The target is the bacterial arsenical resistance operon repressor.

Target sequence: MEQFAQIFKSLSDPIRLRIVMLLQNEGELCVCDLMAVLGLPQSTVSRHLAYLKRNGWVSDRRQGIWMKYRVSSDCSPLCTDLMKSLLRHAAESHEAERDRSSLESFLKAKSRPCQ

Starting minibinder sequence: GDDEELFAYDAIHTLIYALAMAPDGPKELSEEAIEAFIEKEKKHDKDFDEEKFKKILEENWDEVKEAYKEWRANQ

Modelled complex:
């Protein structure tokens, strides 16, 4: 039961919900992309990412000096079902729309070597 | 792959972005600019591992310089 409780606890934070939705929608992002949308310092964003990684929601890969983050392809059936439910109920919210628009503007406005 | 290493790579990313994409035009990738960045990060995060950051920065210095030059050129 503890493993299941940790999966739910991972999503009981508005910032972590926004992170997983942004990653799911774009596929793969760097820390600066998330910082720009969330308006948070790097250390705060990286802590949420590390927490999500430890709990199976996010995986990372290093491409040279760049850390790339994505929703884990190895997430449990429970994580998969929760993600589907989250997308069904929250993707059309005003907050989700603002996040998508903010990210699109940020990505369009600059070149990124971490691509 | 420990959390400290993840944080250090993410911090290097934000250092390069902050200097190359500064609103007033690119800032030099200098020892002075790096020290200023470190002091700023320490204000935001008491647990910022300066030693680990400097170690990973040094180990990857050639790639950091190349990334900075590329971003600076694309502004």
């Amino acid at each position: 039961m503890e493993q299941f409780a940790q999966i739910f606890k991972s999503l009981s934070d508005p910032i972590r919900l926004r992170i997983v939705m942004l990653l799911q929608n774009e596929g793969e992002l760097c820390v600066c992309d998330l910082m720009a949308v969330l308006g948070l310092p790097q250390s705060t964003v990286s802590r949420h990412l590390a927490y999500l990684k430890r709990n199976g929601w996010v995986s990372d890969r290093r491409q040279g000096i760049w850390m790339k983050y994505r929703v884990s392809s190895d997430c449990s059936p429970l994580c998969t079902d929760l993600m589907k439910s989250l997308l069904r109920h929250a993707a059309e919210s005003h907050e989700a729309e603002r996040d998508r628009s903010s990210l699109e503007s940020f990505l369009k406005a600059k070149s990124r070597p971490c691509q | 792959g420990d959390d400290e290493e993840l944080f250090a790579y993410d911090a290097i990313h934000t250092l390069i972005y902050a200097l190359a994409m500064a609103p007033d035009g690119p800032k030099e990738l200098s020892e002075e600019a790096i020290e200023a960045f470190i002091e700023k990060e320490k204000k935001h995060d008491k647990d910022f591992d300066e030693e680990k950051f400097k170690k990973i920065l040094e180990e990857n210095w050639d790639e950091v310089k190349e990334a900075y030059k590329e971003w600076r050129a694309n502004q």

Every structure and binding outcome described here is a prediction from a modeled interface, not a measurement.

The first step makes the binder substitutions D10I and D45H. Here the pair sharply lowers predicted binding. D10, in helix 1, hydrogen-bonds to target S46 and Y69, while the loop residue D45 forms a salt bridge with target R47. The variant cannot be placed reliably on the target. Isoleucine's inability to make side-chain hydrogen bonds is a plausible cause, though D45H may contribute. The starting design remains the baseline.

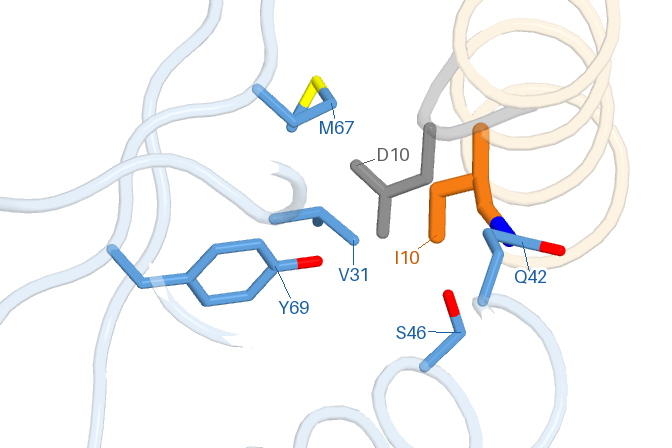
D10I is shown with target V31, Q42, S46 and Y69, with the old side chain gray, the new one orange and the target residues blue. Each close-up shows one of several predicted models, with close polar atoms joined by dashes; a bond that most other predictions lack is treated as absent in the text.

Summary for Y9K with D10N: a neutral change in predicted binding. In helix 1, Y9 hydrogen-bonds to target R62 and lies against I65 and M67. Lysine keeps the M67 contact but brings a positive charge near R62. Asparagine preserves the hydrogen bonds to target S46 and Y69, suggesting that position 10 can do without a charge. The baseline is unchanged.

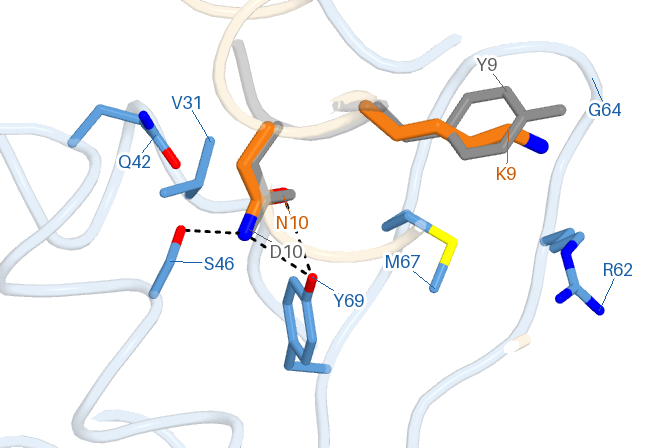
Y9K and D10N are shown with target S46, R62, M67 and Y69.

The predicted effect of Y9G with D10R on binding, judged against the baseline, is a large reduction. No dependable model of the complex emerges. Glycine removes the ring that meets target I65 and tends to destabilize helices, while arginine may be too long for the space beside target S46. Neither is kept.

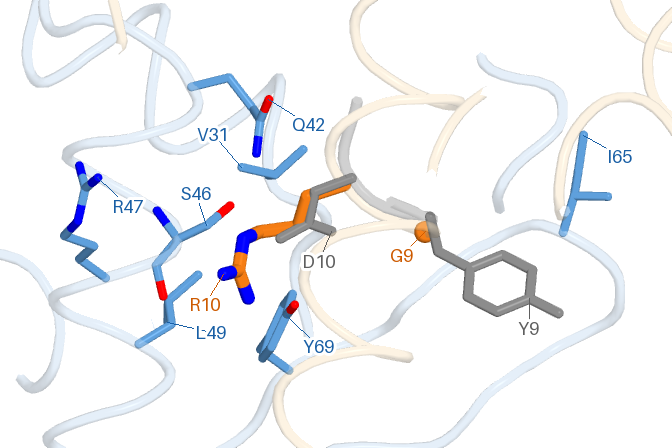
Y9G and D10R are laid onto the earlier design's pose beside target Q42, S46, I65 and Y69.

The next step pairs D10I with E63Y. Here the substitutions greatly lower predicted binding. In the baseline, E63 of helix 3 rests against target G64 and I65 and hydrogen-bonds to the I65 backbone. The variant's placement is uncertain, and it is set aside. A second poor result with isoleucine casts suspicion on position 10 without isolating it.

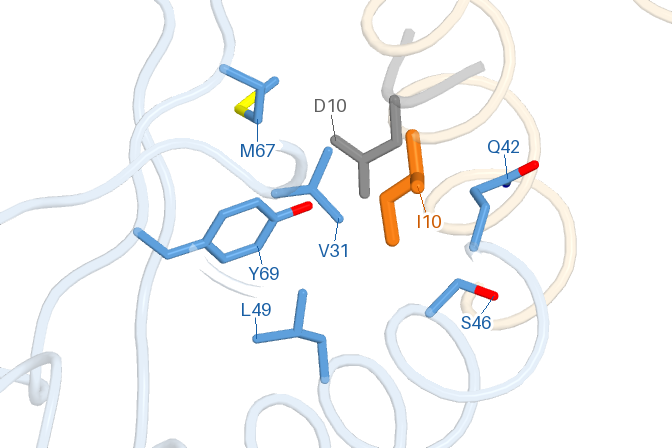
D10I is shown among target V31, Q42, S46 and Y69.

Summary for H13M with V64F: a predicted setback. H13, in helix 1, touches target C30, V31, C32 and W66. Methionine reaches target C114 but gives up V31 and C32. In helix 3, phenylalanine meets target I65 just as valine does. Either the altered packing or the added bulk could be responsible, and the baseline stands.

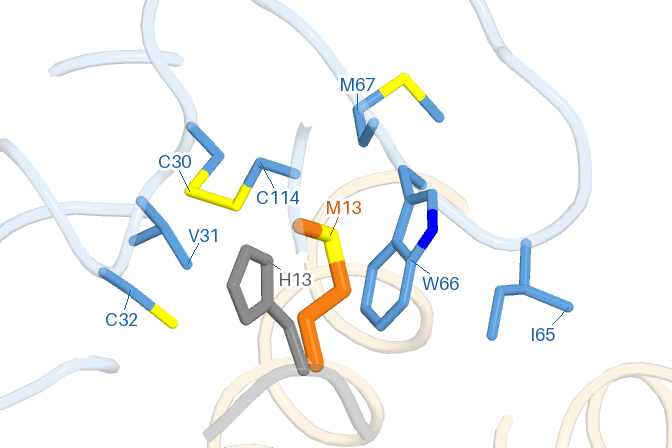
H13M is shown with target C30, V31, C32, W66 and C114.

The effect of Y9F, D10V and D45I on predicted binding is a steep reduction, and the variant is dropped. There is no trustworthy bound arrangement to inspect. Each substitution removes a polar group that engages the target, at R62, at S46 and Y69, and at R47 respectively. Hydrophobic surface appears to be a poor replacement for these interactions taken together.

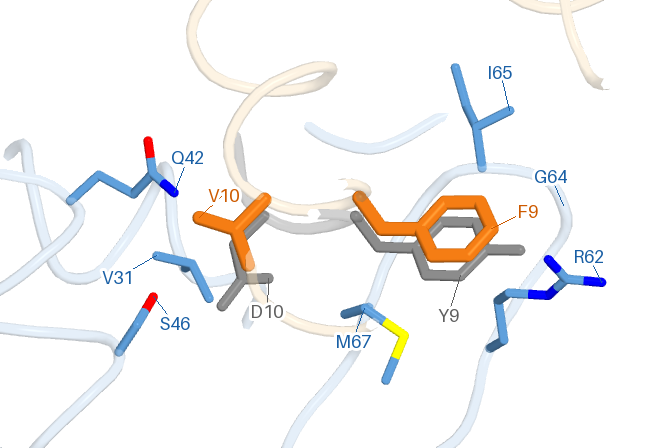
Y9F and D10V are shown with target Q42, S46, R62 and M67.

Next come F7R, N60T and N74M. Here the substitutions keep predicted binding steady. F7, in helix 1, lies against target S46 and R47, whereas arginine loses that packing and sets a like charge near R47. In helix 3, threonine retains the contact with target I65, and methionine meets target R112 in place of S111. The contacts do not explain why the arginine is tolerated. None of these is carried forward.

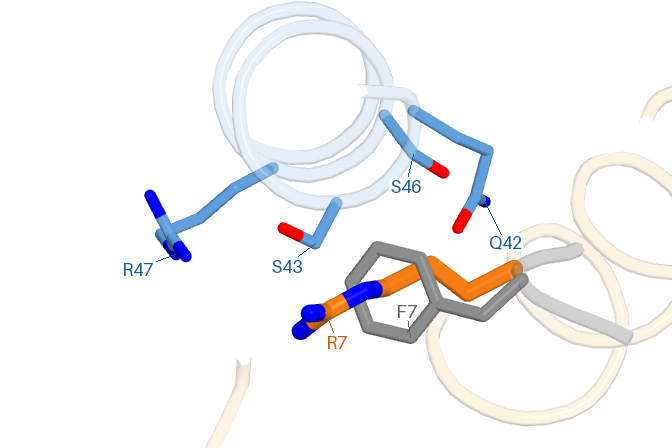
F7R is shown beside target Q42, S43, S46 and R47.

Summary for W71M: a predicted improvement. The tryptophan in helix 3 contacts target W66 and the loop residues R112 and P113, while methionine only grazes W66. Binder T14 and N74 also lose contacts, so added packing cannot account for the gain. Perhaps the rigid indole fits awkwardly against this loop and a flexible chain relieves the strain. W71M enters the baseline.

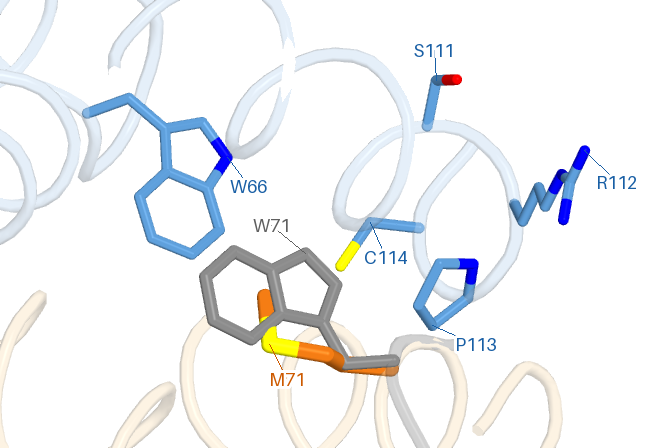
W71M is shown with target W66, R112 and P113.

Judged against this new baseline, the predicted effect of Y9N, Y17L and E63L is a large reduction in binding. The short asparagine scarcely reaches target R62 and M67. Leucine at 17, in helix 1, keeps target C32 but loses F106, and leucine at 63 forfeits the hydrogen bond to the target I65 backbone. The cost may be spread over all these sites, and the variant is discarded.

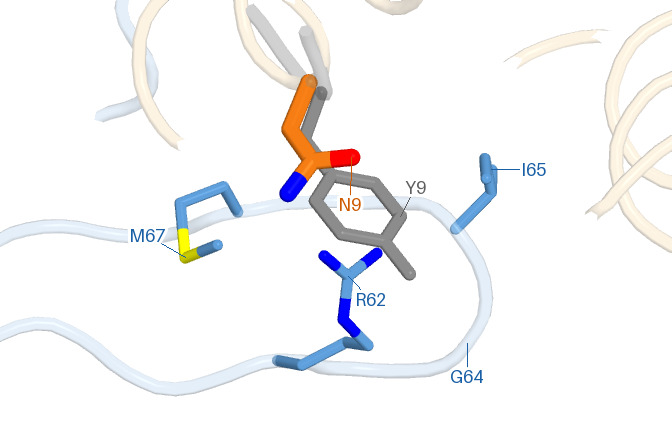
Y9N is shown with target R62, I65 and M67.

The following step combines D3G, I16F and E63Q. Here the set strongly lowers predicted binding. Glycine, early in helix 1, removes the salt bridge to target R54. Glutamine loses the hydrogen bond to the target I65 backbone and only brushes that loop. Phenylalanine at 16 adds target I65 to the existing W66 contact, apparently without making up for the losses. The baseline stays.

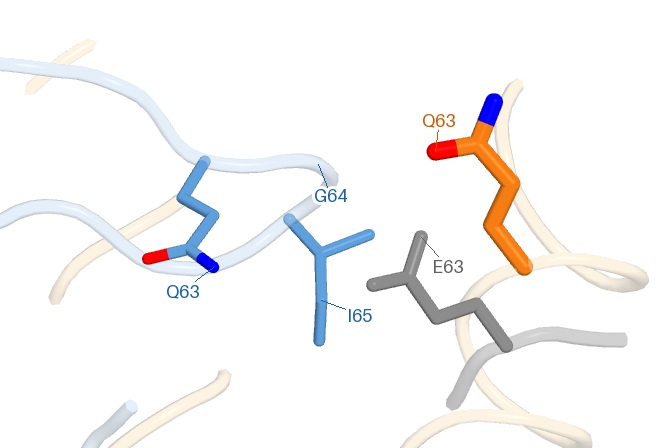
E63Q is shown beside target Q63, G64 and I65.

Summary for L6M with D10N: an improvement in predicted binding. In helix 1, methionine keeps leucine's contacts with target S46, A50 and Y69 and extends to L49. Asparagine again holds the hydrogen bonds to target S46 and Y69. New hydrogen bonds also join the binder G1 backbone to target K53 and binder E41 to target Q42. The longer nonpolar chain may fit the target helix better, but neither substitution is tested alone. Both join the baseline.

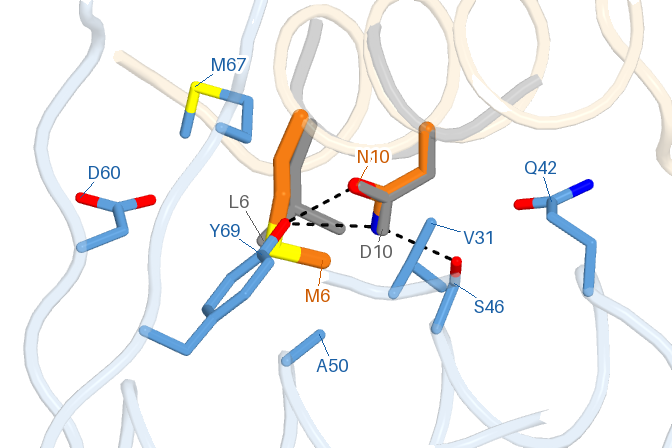
L6M and D10N are shown with target Q42, S46, A50 and Y69.

The predicted effect of T14A with K46P on binding is neutral. Alanine, in helix 1, keeps threonine's contact with target Q42 and also meets M35, so the hydroxyl seems dispensable. Binder position 46 lies in a loop and makes no lasting contact with the target as either lysine or proline. The pair is not retained.

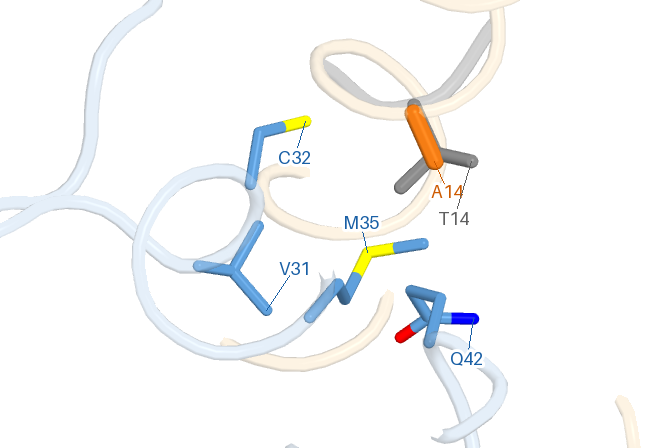
T14A is shown with target C32, M35 and Q42.

Another step introduces Y9Q, A11L and E41T. Here the substitutions markedly lower predicted binding. Glutamine keeps target M67 but loses R62 and I65. Leucine, in helix 1, makes fuller contact with target Q42 than alanine does, while threonine, in helix 2, gives up the hydrogen bond to that same residue. The lost interactions probably outweigh the new packing, and the baseline holds.

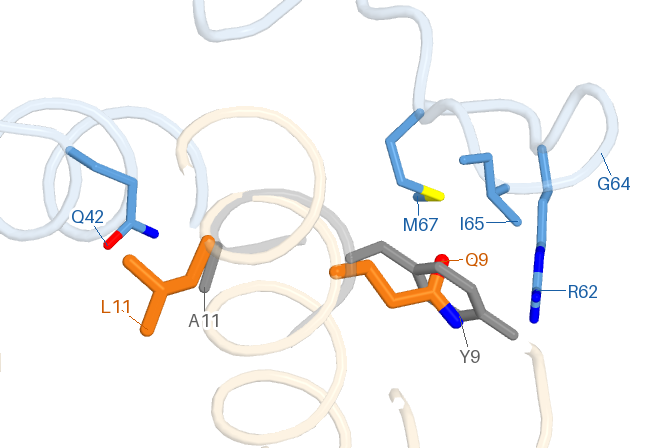
Y9Q and A11L are shown with target Q42, R62, I65 and M67.

Summary for Y9R: a neutral change in the prediction. Arginine lies along target R62 and M67 despite sharing a charge with R62. Salt bridges also appear from binder E5 to target R62 and from binder D3 to target K53. These, with the packing of the long side chain, may offset the loss of tyrosine's hydrogen bond. Y9 stays in the baseline.

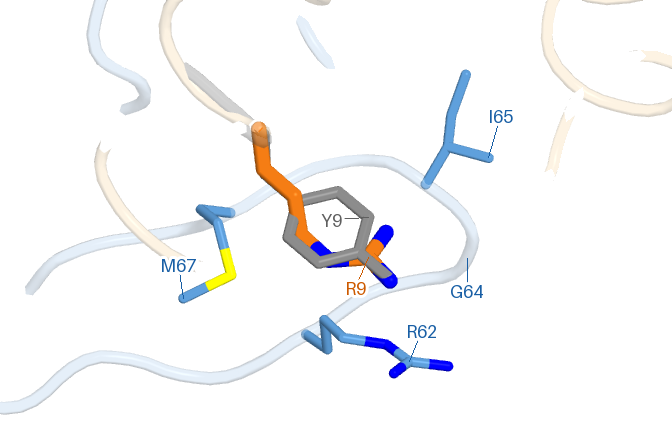
Y9R is shown beside target R62, I65 and M67.

The effect of Y9E, I16M and Y17E on predicted binding is a large reduction. Glutamate at 9 forms a salt bridge with target R62 but loses the ring's packing. Methionine touches target I65 as well as W66, and glutamate at 17 keeps target C32 while losing F106 and K110. A complementary charge thus seems insufficient to make up for the other changes. None is adopted.

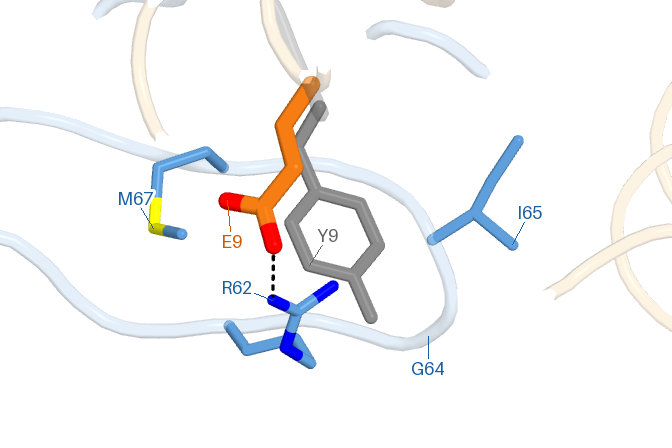
Y9E is shown with target R62, G64, I65 and M67.

N10Y, H44Q and V64W are then made together. Here they severely lower predicted binding. In the baseline, H44 of helix 2 only skims target S43, and V64 touches target I65. The variant has no convincing placement and is left behind. Tyrosine may be too large for the site between target S46 and Y69, although the bulky tryptophan could also interfere.

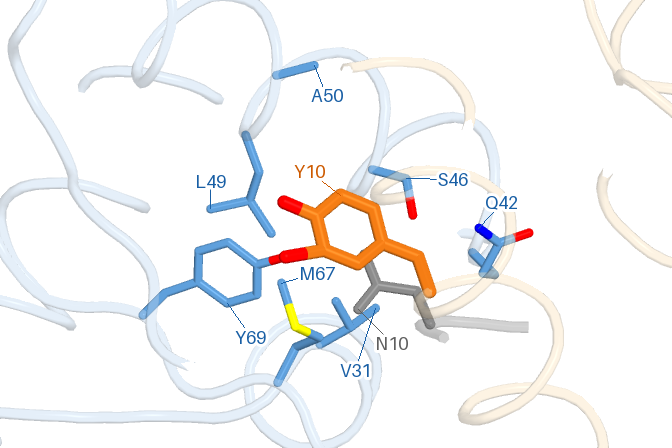
N10Y is shown among target V31, Q42, S46 and Y69.

Summary for D3Y with E70K: a neutral change in predicted binding. Tyrosine trades the salt bridge with target R54 for packing along A50, K53 and R54, which may be a roughly even exchange. In helix 3, lysine loses only a glancing contact with target R112. The baseline keeps D3 and E70.

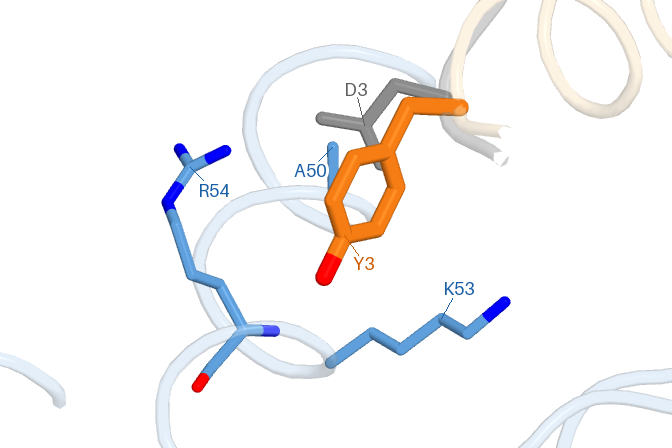
D3Y is shown with target A50, K53 and R54.

The predicted effect of H13N, A18Q and S30T on binding, judged against the baseline, is an improvement. Asparagine gives up much of histidine's packing but stays against target W66 and hydrogen-bonds to the backbone of target I65 and M67. Glutamine, in helix 1, lightly touches target M35, and binder loop position 30 has no steady contact before or after. The amide's pairing with the target backbone is the likeliest explanation, though it is not isolated. All three are carried forward.

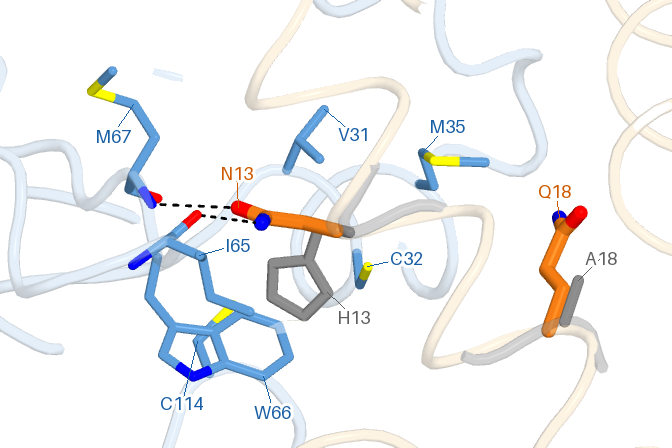
H13N and A18Q are shown with target M35, I65, W66 and M67.

Y17E is next made alone. Here it keeps predicted binding steady. Tyrosine contacts target C32, F106 and P113, whereas glutamate contacts target C32 and W66 and forms a salt bridge with K110, near the like-charged D33. Gains and losses appear to balance, and Y17 is retained. This suggests that Y9E or I16M contributes to the earlier drop involving Y17E, although the baseline differs.

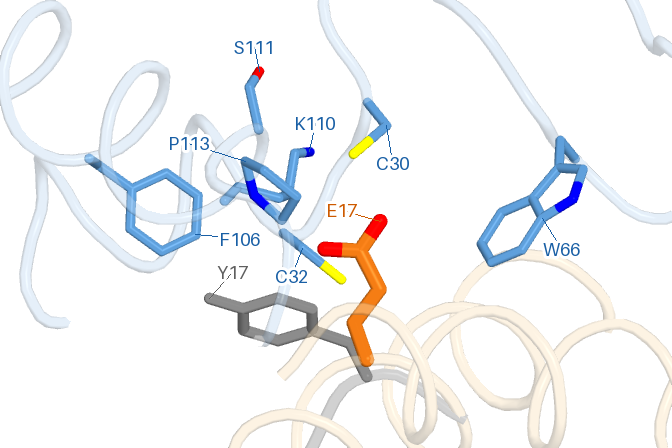
Y17E is shown with target C32, W66, F106, K110 and P113.

The best design in the series carries L6M, D10N, H13N, A18Q, S30T and W71M. It is predicted to bind far better than the start, and its interface is modeled with confidence.

Final sequence: GDDEEMFAYNAINTLIYQLAMAPDGPKELTEEAIEAFIEKEKKHDKDFDEEKFKKILEENWDEVKEAYKEMRANQ

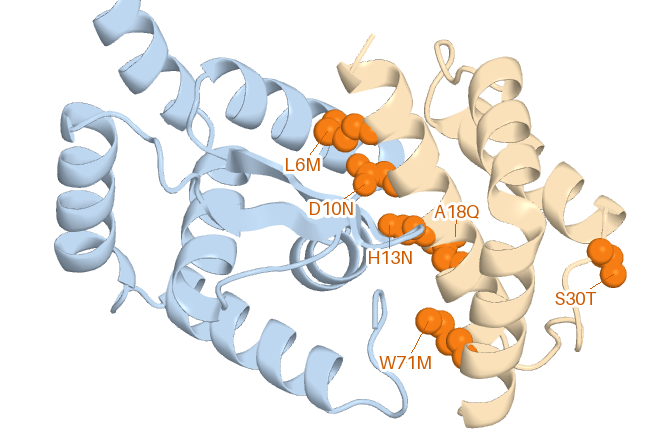
The whole final complex is shown with the target pale blue, the binder pale orange and the side chains that differ from the start as orange spheres.

The predictions favor an interface carried mainly by binder helix 1. Position 10 calls for a compact hydrogen-bonding residue, aspartate or asparagine, facing target S46 and Y69. Every variant with isoleucine, valine, arginine or tyrosine there fares far worse, though always alongside other substitutions. The favored combinations place methionine at 6, against target A50 and Y69, and asparagine at 13, against the backbone of target I65 and M67. Position 9 suits tyrosine lying across target R62, I65 and M67, and tolerates the long chains of arginine and lysine. Asparagine, glutamine and glutamate there appear only in much poorer variants.

Around this core, the predictions favor methionine over tryptophan at binder position 71, and support keeping glutamate at 63 beside the target I65 backbone. Binder positions 3 and 17 each accept either tyrosine for packing or an acidic residue for a salt bridge. The changes to avoid are bulky or hydrophobic residues at position 10 and combinations that strip packing and hydrogen bonds from the target segment between R62 and M67.